Engineer: The target is a DUF3189 domain-containing protein: MKVIYSCYWGSYLAVVAASLHLELIDVNKYNKNDILSLRLFNKISDMELGELFFIGIDDKKSEIYVMGSKNSGKILEKALKGVAEIYGFGKDSVMLIDLNPYYNILLLLGILLIKRLGLIKTGMKLVLKGIAKNYDKIIKKVQCVKAEPIYEGNKQEVNR

The starting design is a 63-residue minibinder: PSEEEVAAMMFNRLLKSAEAIFDKEGPEGLKKSLAEVLLRAMEKFKDDKEDSRLLEMVHEMNN

A model of the two together, with the target as the first chain:
């Protein structure tokens, strides 16, 4: 019943996906001002990579988290599932959703302008354009996550 | 910090976050069990040689 959205820095794609999952932003139309207002958007530092940030609880009582994982998502997922097993919840009580495939050139360039060159305004414009370009793909990924029947928490969503 | 040290720091932060989230403290044995189960979980799902290096670094950090 724990869903972790992760990406390289955690504070862009993962925050958007978690917010779409919780319906904190409109799933039907892109609005850059809504994204800029998200609490953790552009706010996870390199010193906080690996930390799980709680975002909210969905309508199926699943807990939604965000994490920055760089390219280490596989090993961190193994660690999460190991911890779940120690506590007796089973390894399928956690899902890690890696959003690294949803980066694009605009998004990467925008982030580099912000983090390396300090060009916040220009970089953020590119970040927002990069997210807009992949917004529908991110929405579809979140919908697929909510449709997964494997976890007990998701069983309540499937009326039988 | 090196690329490997960054990975180990992320791993440690994840361990601390996960412990706080699951909140099933048996103080005397739980942290030892957590490290041991993480090592076993990494061995079970080891498909990549980089996992072995991270396992060694995590082991060193907890000793």
């Amino acid at each position: 019943m724990k869903v972790i959205y992760s990406c390289y820095w955690g504070s862009y794609l993962a925050v958007v996906a978690a917010s779409l999952h919780l319906e904190l932003i409109d799933v039907n139309k892109y609005n850059k001002n809504d994204i800029l207002s998200l609490r953790l958007f552009n706010k996870i530092s390199d010193m906080e990579l690996g930390e799980l940030f709680f975002i909210g609880i969905d309508d199926k009582k699943s807990e939604i988290y965000v994490m920055g994982s760089k390219n280490s998502g596989k090993i961190l997922e193994k660690a999460l599932k190991g911890v779940a097993e120690i506590y007796g919840f089973g390894k399928d009580s956690v899902m890690l959703i890696d959003l690294n495939p949803y980066y694009n050139i605009l998004l990467l360039l925008g982030i580099l302008l912000i983090k390396r060159l300090g060009l916040i305004k220009t970089g953020m414009k590119l970040v927002l354009k990069g997210i807009a370009k992949n917004y529908d793909k991110i929405i579809k990924k979140v919908q697929c996550v909510k449709a997964e029947p494997i976890y007990e928490g998701n069983k309540q969503e499937v009326n039988r | 910090p090196s690329e490997e040290e960054v990975a180990a720091m992320m791993f440690n932060r994840l361990l601390k976050s996960a412990e706080a989230i699951f909140d099933k403290e048996g103080p005397e044995g739980l942290k030892k069990s957590l490290a041991e189960v993480l090592l076993r979980a990494m061995e079970k799902f080891k498909d990549d040689k980089e996992d072995s290096r991270l396992l060694e670094m995590v082991h060193e950090m907890n000793n």

Where do they meet?

Analyst: Nothing here has been assayed; the structures and every effect on binding are a model's predictions. The binder's first helix lies along the target's Met47 to Leu52 stretch and reaches a largely nonpolar helical face running from Ile75 to Tyr87. Its second helix also rests on that face, and its third meets target Ile75 and Lys78.

Engineer: Binder Ala18 only grazes target Leu52, Leu80 and Val83. How does changing alanine 18 to glutamate affect the bound state?

Analyst: The bound state is predicted to be destabilised, so the starting design remains the current lead. The mutant cannot be placed reliably. A long, charged side chain probably fits poorly among those nonpolar neighbours.

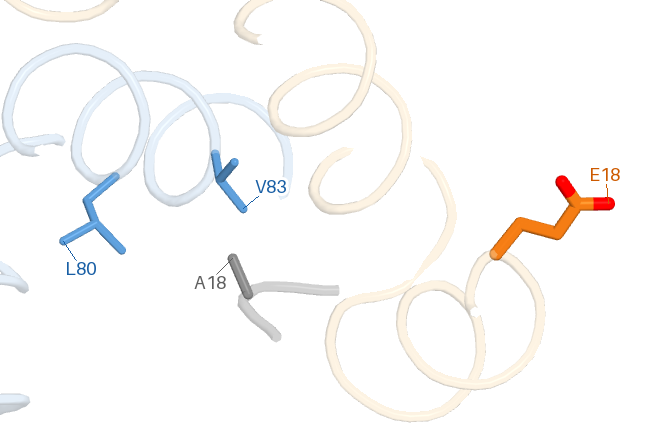
Alanine 18 (gray) to glutamate (orange), overlaid on the earlier pose, with target Leu80 and Val83 in blue. Here and below, any dashes link polar atoms that lie close in one sampled model; the discussion ignores those that don't recur across predictions.

Engineer: Binder Phe11 rests against target Ile75, Leu76 and Ala79. Does phenylalanine 11 to arginine cost us anything?

Analyst: Yes, predicted binding falls, and the substitution is dropped. No dependable pose emerges, but arginine would presumably bring a charge to a greasy patch that offers it no partner.

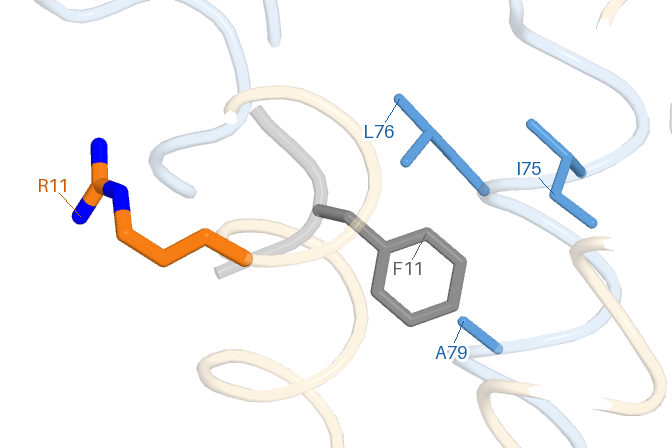
Phenylalanine 11 to arginine, overlaid on the earlier pose, with target Ile75, Leu76 and Ala79.

Engineer: Binder Glu19 just brushes target Tyr87. After glutamate 19 to valine, does the binder attach better?

Analyst: Yes, it is predicted to attach better, and this mutant becomes the current lead. Valine only skims target Val83 and Tyr87, but binder Asp23 gains a hydrogen bond to Tyr87. Contacts from binder Leu14, Met42 and Phe45 to target Leu80, Ile75 and Lys91, respectively, drop away. Removing a nearby negative charge may help Asp23 settle against the tyrosine.

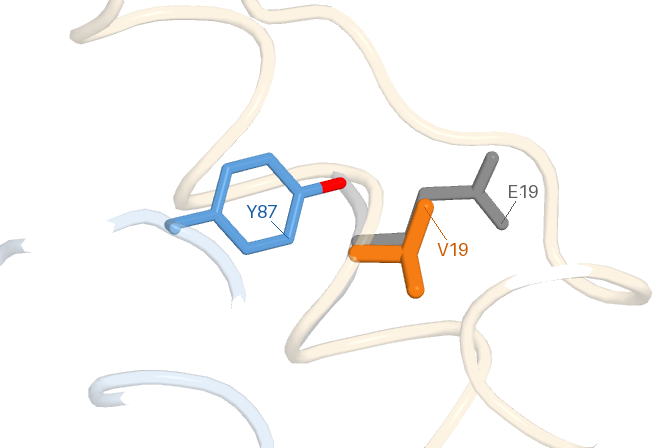
Glutamate 19 to valine, beside target Tyr87.

Engineer: Binder Gly26, in a loop, has no consistent contact with the target. Following glycine 26 to alanine, how does the mutant compare with the current lead?

Analyst: It binds far better in the predictions and is carried forward. The new methyl group meets target Tyr87 and Phe89. Binder Phe22 picks up target Val94, binder Glu25 reaches Phe89, and the backbone of binder Lys32 hydrogen-bonds to Tyr87. Alanine probably fills a small gap while steadying the loop.

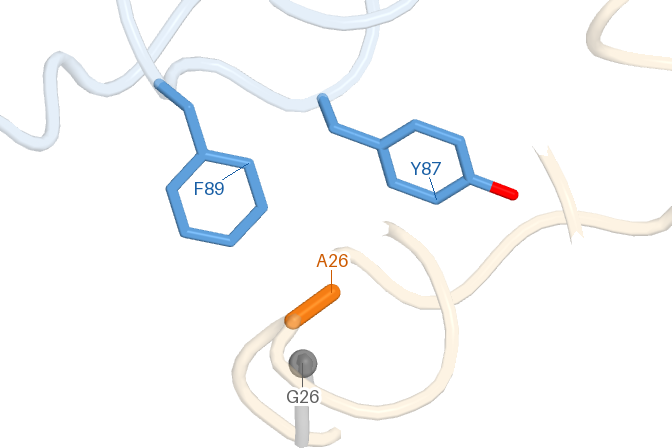
Glycine 26 to alanine, with target Tyr87 and Phe89.

Engineer: In the second helix, binder Lys44 touches target Gly82 and forms a salt bridge with Glu85. Does lysine 44 to arginine bring stronger binding?

Analyst: No, computed binding matches the current lead, so lysine stays. Arginine keeps the salt bridge, though it and binder Phe45 no longer touch target Gly82. Either positive side chain seems to serve.

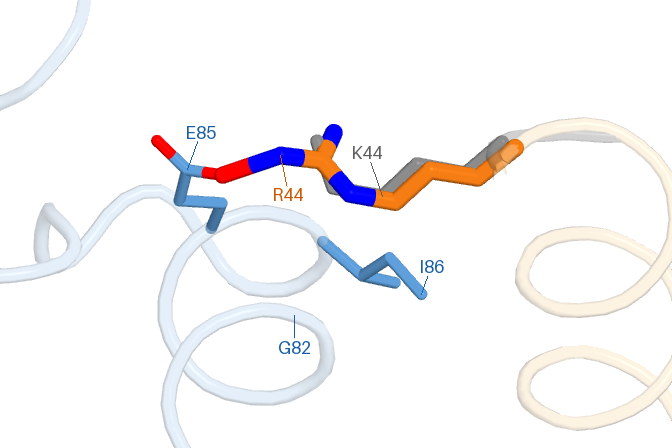
Lysine 44 to arginine, with target Gly82, Glu85 and Ile86.

Engineer: In the first helix, binder Arg13 hydrogen-bonds to the backbone of target Met47 and Leu49 and lies against Glu48 and Gly50. Would arginine 13 to histidine be a gain or a loss?

Analyst: Neither, as modelled, and arginine is retained. Histidine keeps the bond to target Leu49 and touches Gly50 and Glu51. Binder Met9 picks up target Met47, while binder Ala26 loses target Phe89. A shorter side chain may suffice if it still bonds to this loop's backbone.

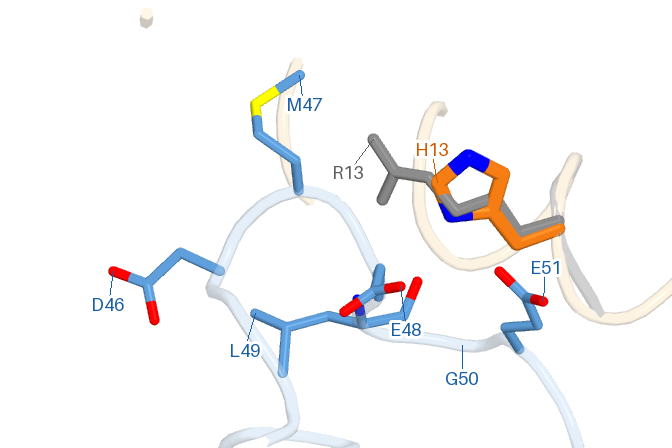
Arginine 13 to histidine, with target residues Asp46 through Glu51.

Engineer: Binder Asp23, late in the first helix, leans on target Tyr87 and hydrogen-bonds to it. What does aspartate 23 to glutamate do to the bound state?

Analyst: It is predicted to be greatly destabilised, so aspartate stays. Glutamate still touches Tyr87, but the hydrogen bond is gone. Among other shifts, binder Lys44 and Phe45 lose packing against target Glu85 and Gly82. The charge is unchanged, which suggests that the extra carbon misplaces the carboxylate.

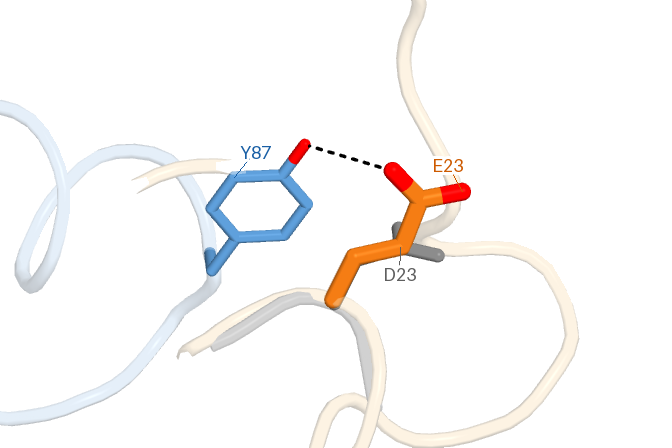
Aspartate 23 to glutamate, beside target Tyr87.

Engineer: Binder Val37, in the second helix, nestles against target Val83, Ile86 and Tyr87. Is there a cost to valine 37 to threonine?

Analyst: Yes, modelled binding weakens, and valine is kept. Threonine retains Val83 and hydrogen-bonds to Tyr87, but gives up packing against Ile86 and Tyr87, and binder Glu25 loses target Phe89. The new bond apparently does not repay putting a hydroxyl in a nonpolar site.

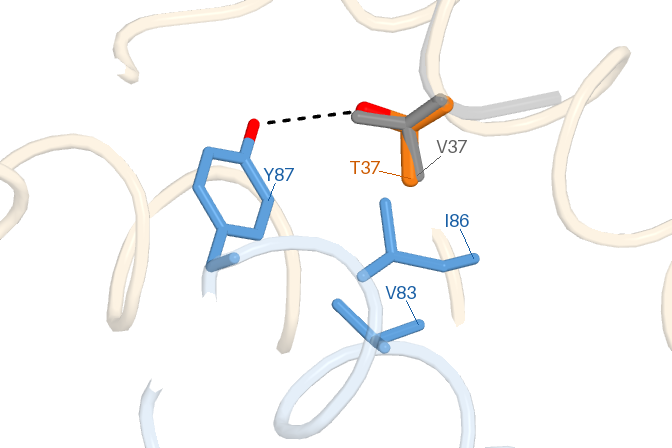
Valine 37 to threonine, with target Val83, Ile86 and Tyr87.

Engineer: In the current lead, binder Phe11 contacts target Ile75 and Ala79. Does the binder attach better after phenylalanine 11 to leucine?

Analyst: Yes, it is expected to attach better, making this the current lead. Leucine sits against target Leu76 instead. Binder Leu14 and Asp51 take up target Ala79 and Ile75, respectively, although binder Ala26 loses target Phe89. A smaller side chain that is still hydrophobic may let the helices fit together more closely.

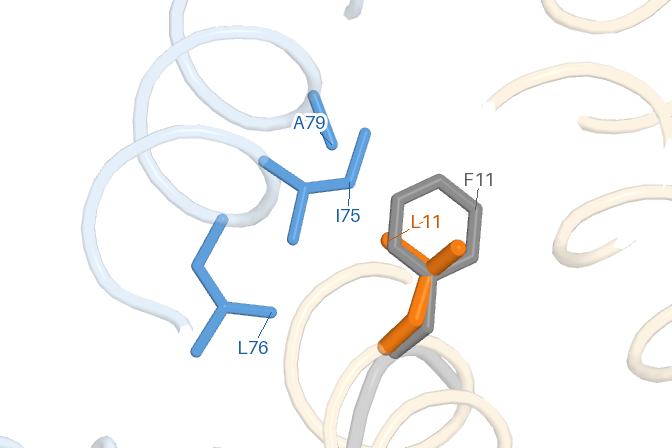
Phenylalanine 11 to leucine, with target Ile75, Leu76 and Ala79.

Engineer: Binder Asp23 still holds its hydrogen bond to target Tyr87. Following aspartate 23 to glycine, how does binding compare?

Analyst: It is predicted to be worse than the current lead's, so the mutant is set aside. Glycine hardly reaches Tyr87, and binder Leu14 loses target Ala79. The missing hydrogen bond is a likely cause, and glycine may also loosen the helix.

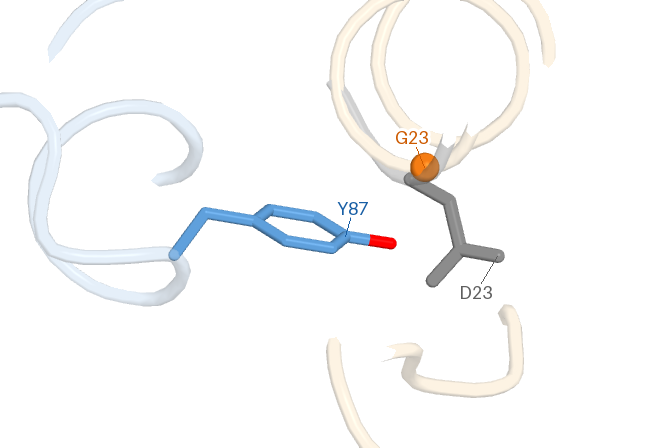
Aspartate 23 to glycine, beside target Tyr87.

Engineer: Binder Arg13 bonds to the backbone of target Met47 and Leu49. Does arginine 13 to phenylalanine strengthen binding?

Analyst: No, predicted binding weakens sharply, and arginine stays. There is no trustworthy pose to read contacts from. Unlike arginine and histidine, phenylalanine has no side-chain hydrogen-bond donor, which plausibly leaves the target loop without a partner.

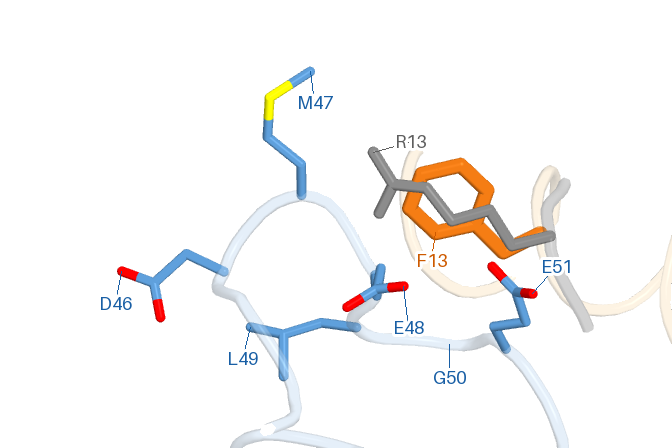
Arginine 13 to phenylalanine, with target residues Asp46 through Glu51.

Engineer: Binder Phe45, in the second helix, lies over target Lys78 and Gly82. Is phenylalanine 45 to aspartate a gain or a loss?

Analyst: A predicted loss, so it is not kept. Aspartate forms a salt bridge with Lys78, but the ring's contacts vanish, and binder Lys44 loses packing against target Gly82 and Glu85. Binder Asp48 and Asp51 already lie near that lysine, so another acid probably adds less than the ring provides.

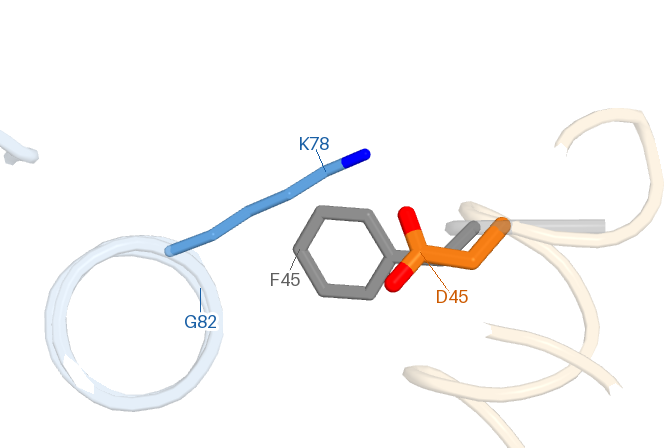
Phenylalanine 45 to aspartate, with target Lys78 and Gly82.

Engineer: Binder Asp23 both touches and hydrogen-bonds to target Tyr87. How would you characterise the impact of aspartate 23 to tryptophan?

Analyst: The modelled bound state is destabilised, and the current lead stands. Despite its size, tryptophan makes only glancing contact with Tyr87, and binder Lys44 and Phe45 lose packing against target Glu85 and Gly82. As with glutamate and glycine, the lost hydrogen bond seems to matter, though the contacts do not explain why glutamate fares worst.

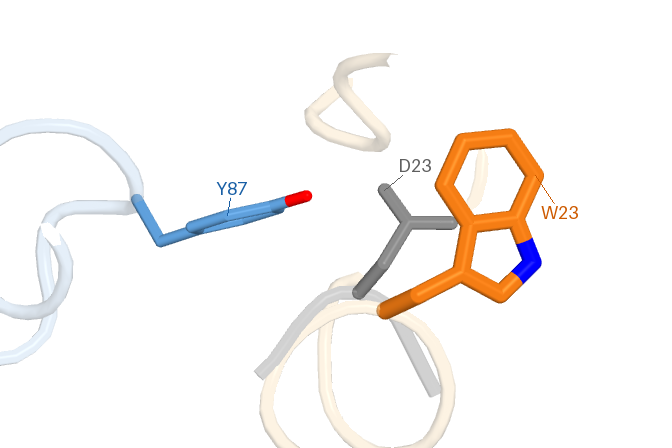
Aspartate 23 to tryptophan, beside target Tyr87.

Engineer: Binder Leu14, in the first helix, contacts target Leu52, Met67, Leu76, Ala79 and Leu80, and shares a backbone hydrogen bond with Gly50. Does leucine 14 to asparagine cost us anything?

Analyst: No, predicted binding holds, though leucine is retained. Asparagine bonds to the Gly50 backbone and still touches Leu76 and Leu80. Binder Leu11 and Leu15 gain target Ile75 and Ala79, while binder Met10, Arg13 and Phe45 shed contacts. The gains may offset the lost packing.

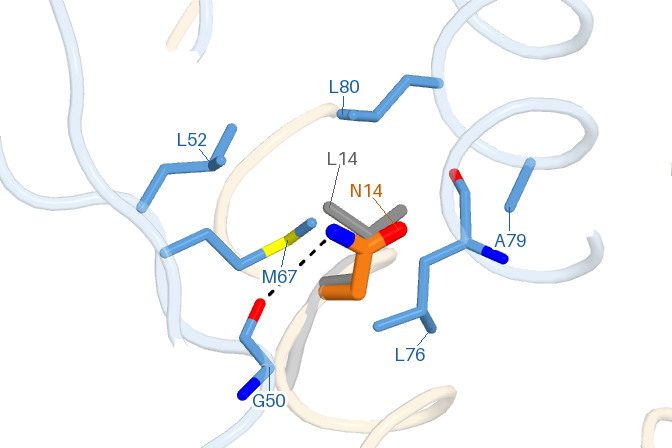
Leucine 14 to asparagine, with target Gly50, Leu52, Met67, Leu76, Ala79 and Leu80.

Engineer: Binder Asp48, in a loop, forms a salt bridge with target Lys78. Does aspartate 48 to glutamate give stronger binding?

Analyst: No, computed binding is about level, so aspartate stays. The salt bridge survives. Binder Glu50 replaces Asp51 against target Ile75, and binder Leu14 loses target Ala79. A loop facing a flexible lysine can probably accommodate either length of acid.

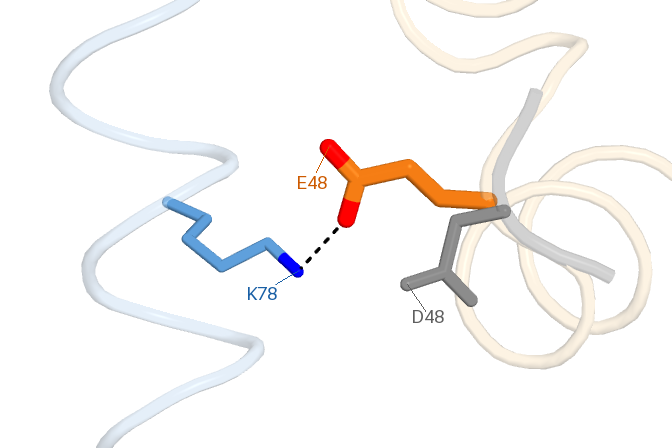
Aspartate 48 to glutamate, beside target Lys78.

Engineer: Binder Arg40, in the second helix, rests on target Ile86. Would arginine 40 to lysine be a gain or a loss?

Analyst: Neither is predicted, and the current lead is unchanged. Lysine also rests on Ile86, while binder Phe45 loses target Gly82. The Ile86 contact probably relies on the hydrocarbon stem that both side chains have.

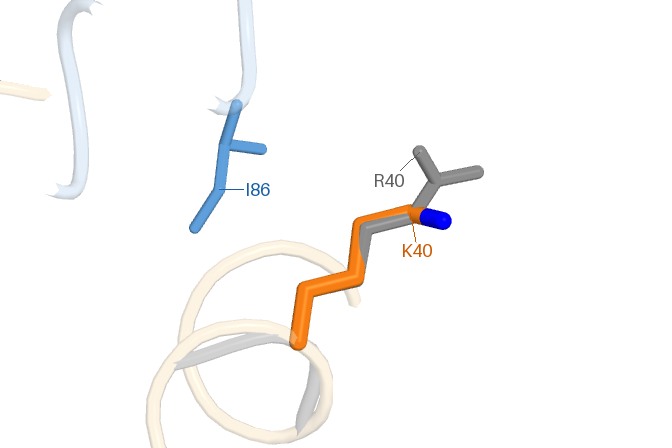
Arginine 40 to lysine, beside target Ile86.

Engineer: Binder Arg13 spans target Met47 to Gly50, bonding to the backbone there. After arginine 13 to leucine, does the binder attach better?

Analyst: No, it is predicted to attach far less well, and the substitution is rejected. Leucine touches only target Gly50 and the pose shifts, with binder Leu14 and Glu25 losing target Ala79 and Phe89. Taken with histidine and phenylalanine, this suggests that the position needs a hydrogen-bond donor.

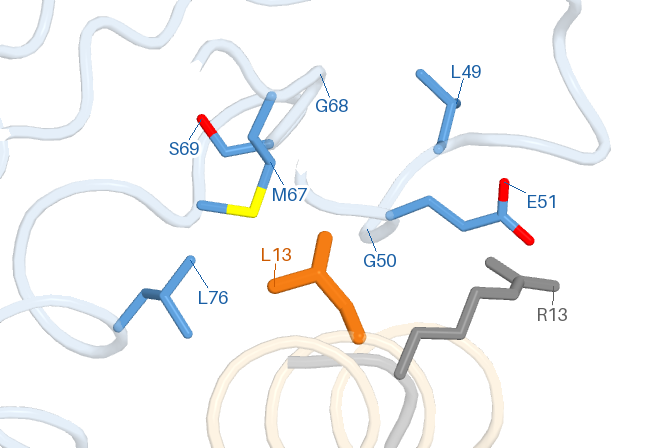
Arginine 13 to leucine, with target Leu49 to Glu51, Met67 to Ser69, and Leu76.

Engineer: Binder Val37 sits among target Val83, Ile86 and Tyr87. Following valine 37 to leucine, how does the mutant compare with the current lead?

Analyst: Its predicted binding is far worse, so valine remains. Leucine keeps Val83 and Ile86 but loses Tyr87, and the backbone bond from binder Lys32 to that tyrosine disappears. Binder Lys44 gains target Ile86, while binder Leu14 loses target Ala79. The longer side chain probably disturbs a close fit around the tyrosine.

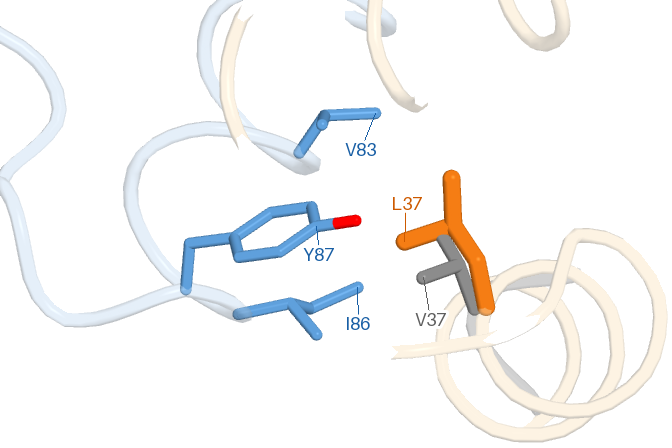
Valine 37 to leucine, with target Val83, Ile86 and Tyr87.

Engineer: Which design ranks best overall?

Analyst: The one combining glutamate 19 to valine, glycine 26 to alanine and phenylalanine 11 to leucine. It is predicted to bind far better than the start, with a confidently modelled interface. Its sequence is: PSEEEVAAMMLNRLLKSAVAIFDKEAPEGLKKSLAEVLLRAMEKFKDDKEDSRLLEMVHEMNN

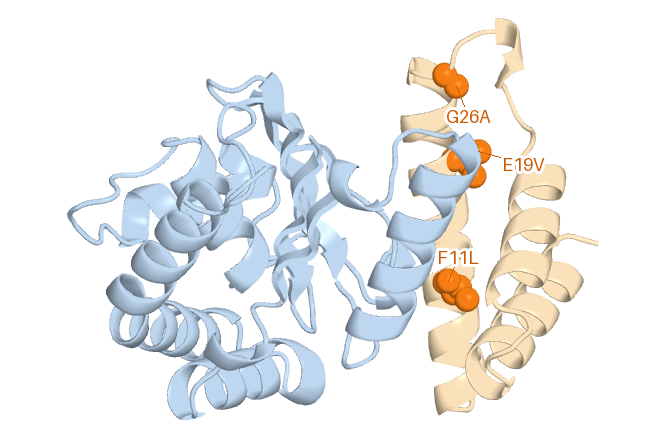
The final complex, with the target pale blue, the binder pale orange and the side chains that differ from the start as orange spheres.

Engineer: What does this target want from a binder?

Analyst: The predictions favour a precise fit around target Tyr87. On the binder, that means aspartate at 23 for the hydrogen bond, alanine at 26, valine rather than glutamate at 19, and valine at 37, where both a polar and a larger replacement do worse. For the target's Met47 to Gly50 stretch, they favour a hydrogen-bond donor at binder position 13, either arginine or histidine, over a purely nonpolar side chain.

Along the target's nonpolar face, they favour leucine at binder position 11, alanine at 18 and phenylalanine at 45, and the charged replacements at those positions are best avoided. Binder Met10, Ser17, Ile21 and Phe22 also carry modelled contacts, but no mutant tests them. Swaps that preserve charge at binder positions 40, 44 and 48 are tolerated, as is asparagine at 14. A new hydrogen bond or salt bridge that costs nonpolar packing, as at 37 and 45, lowers predicted binding.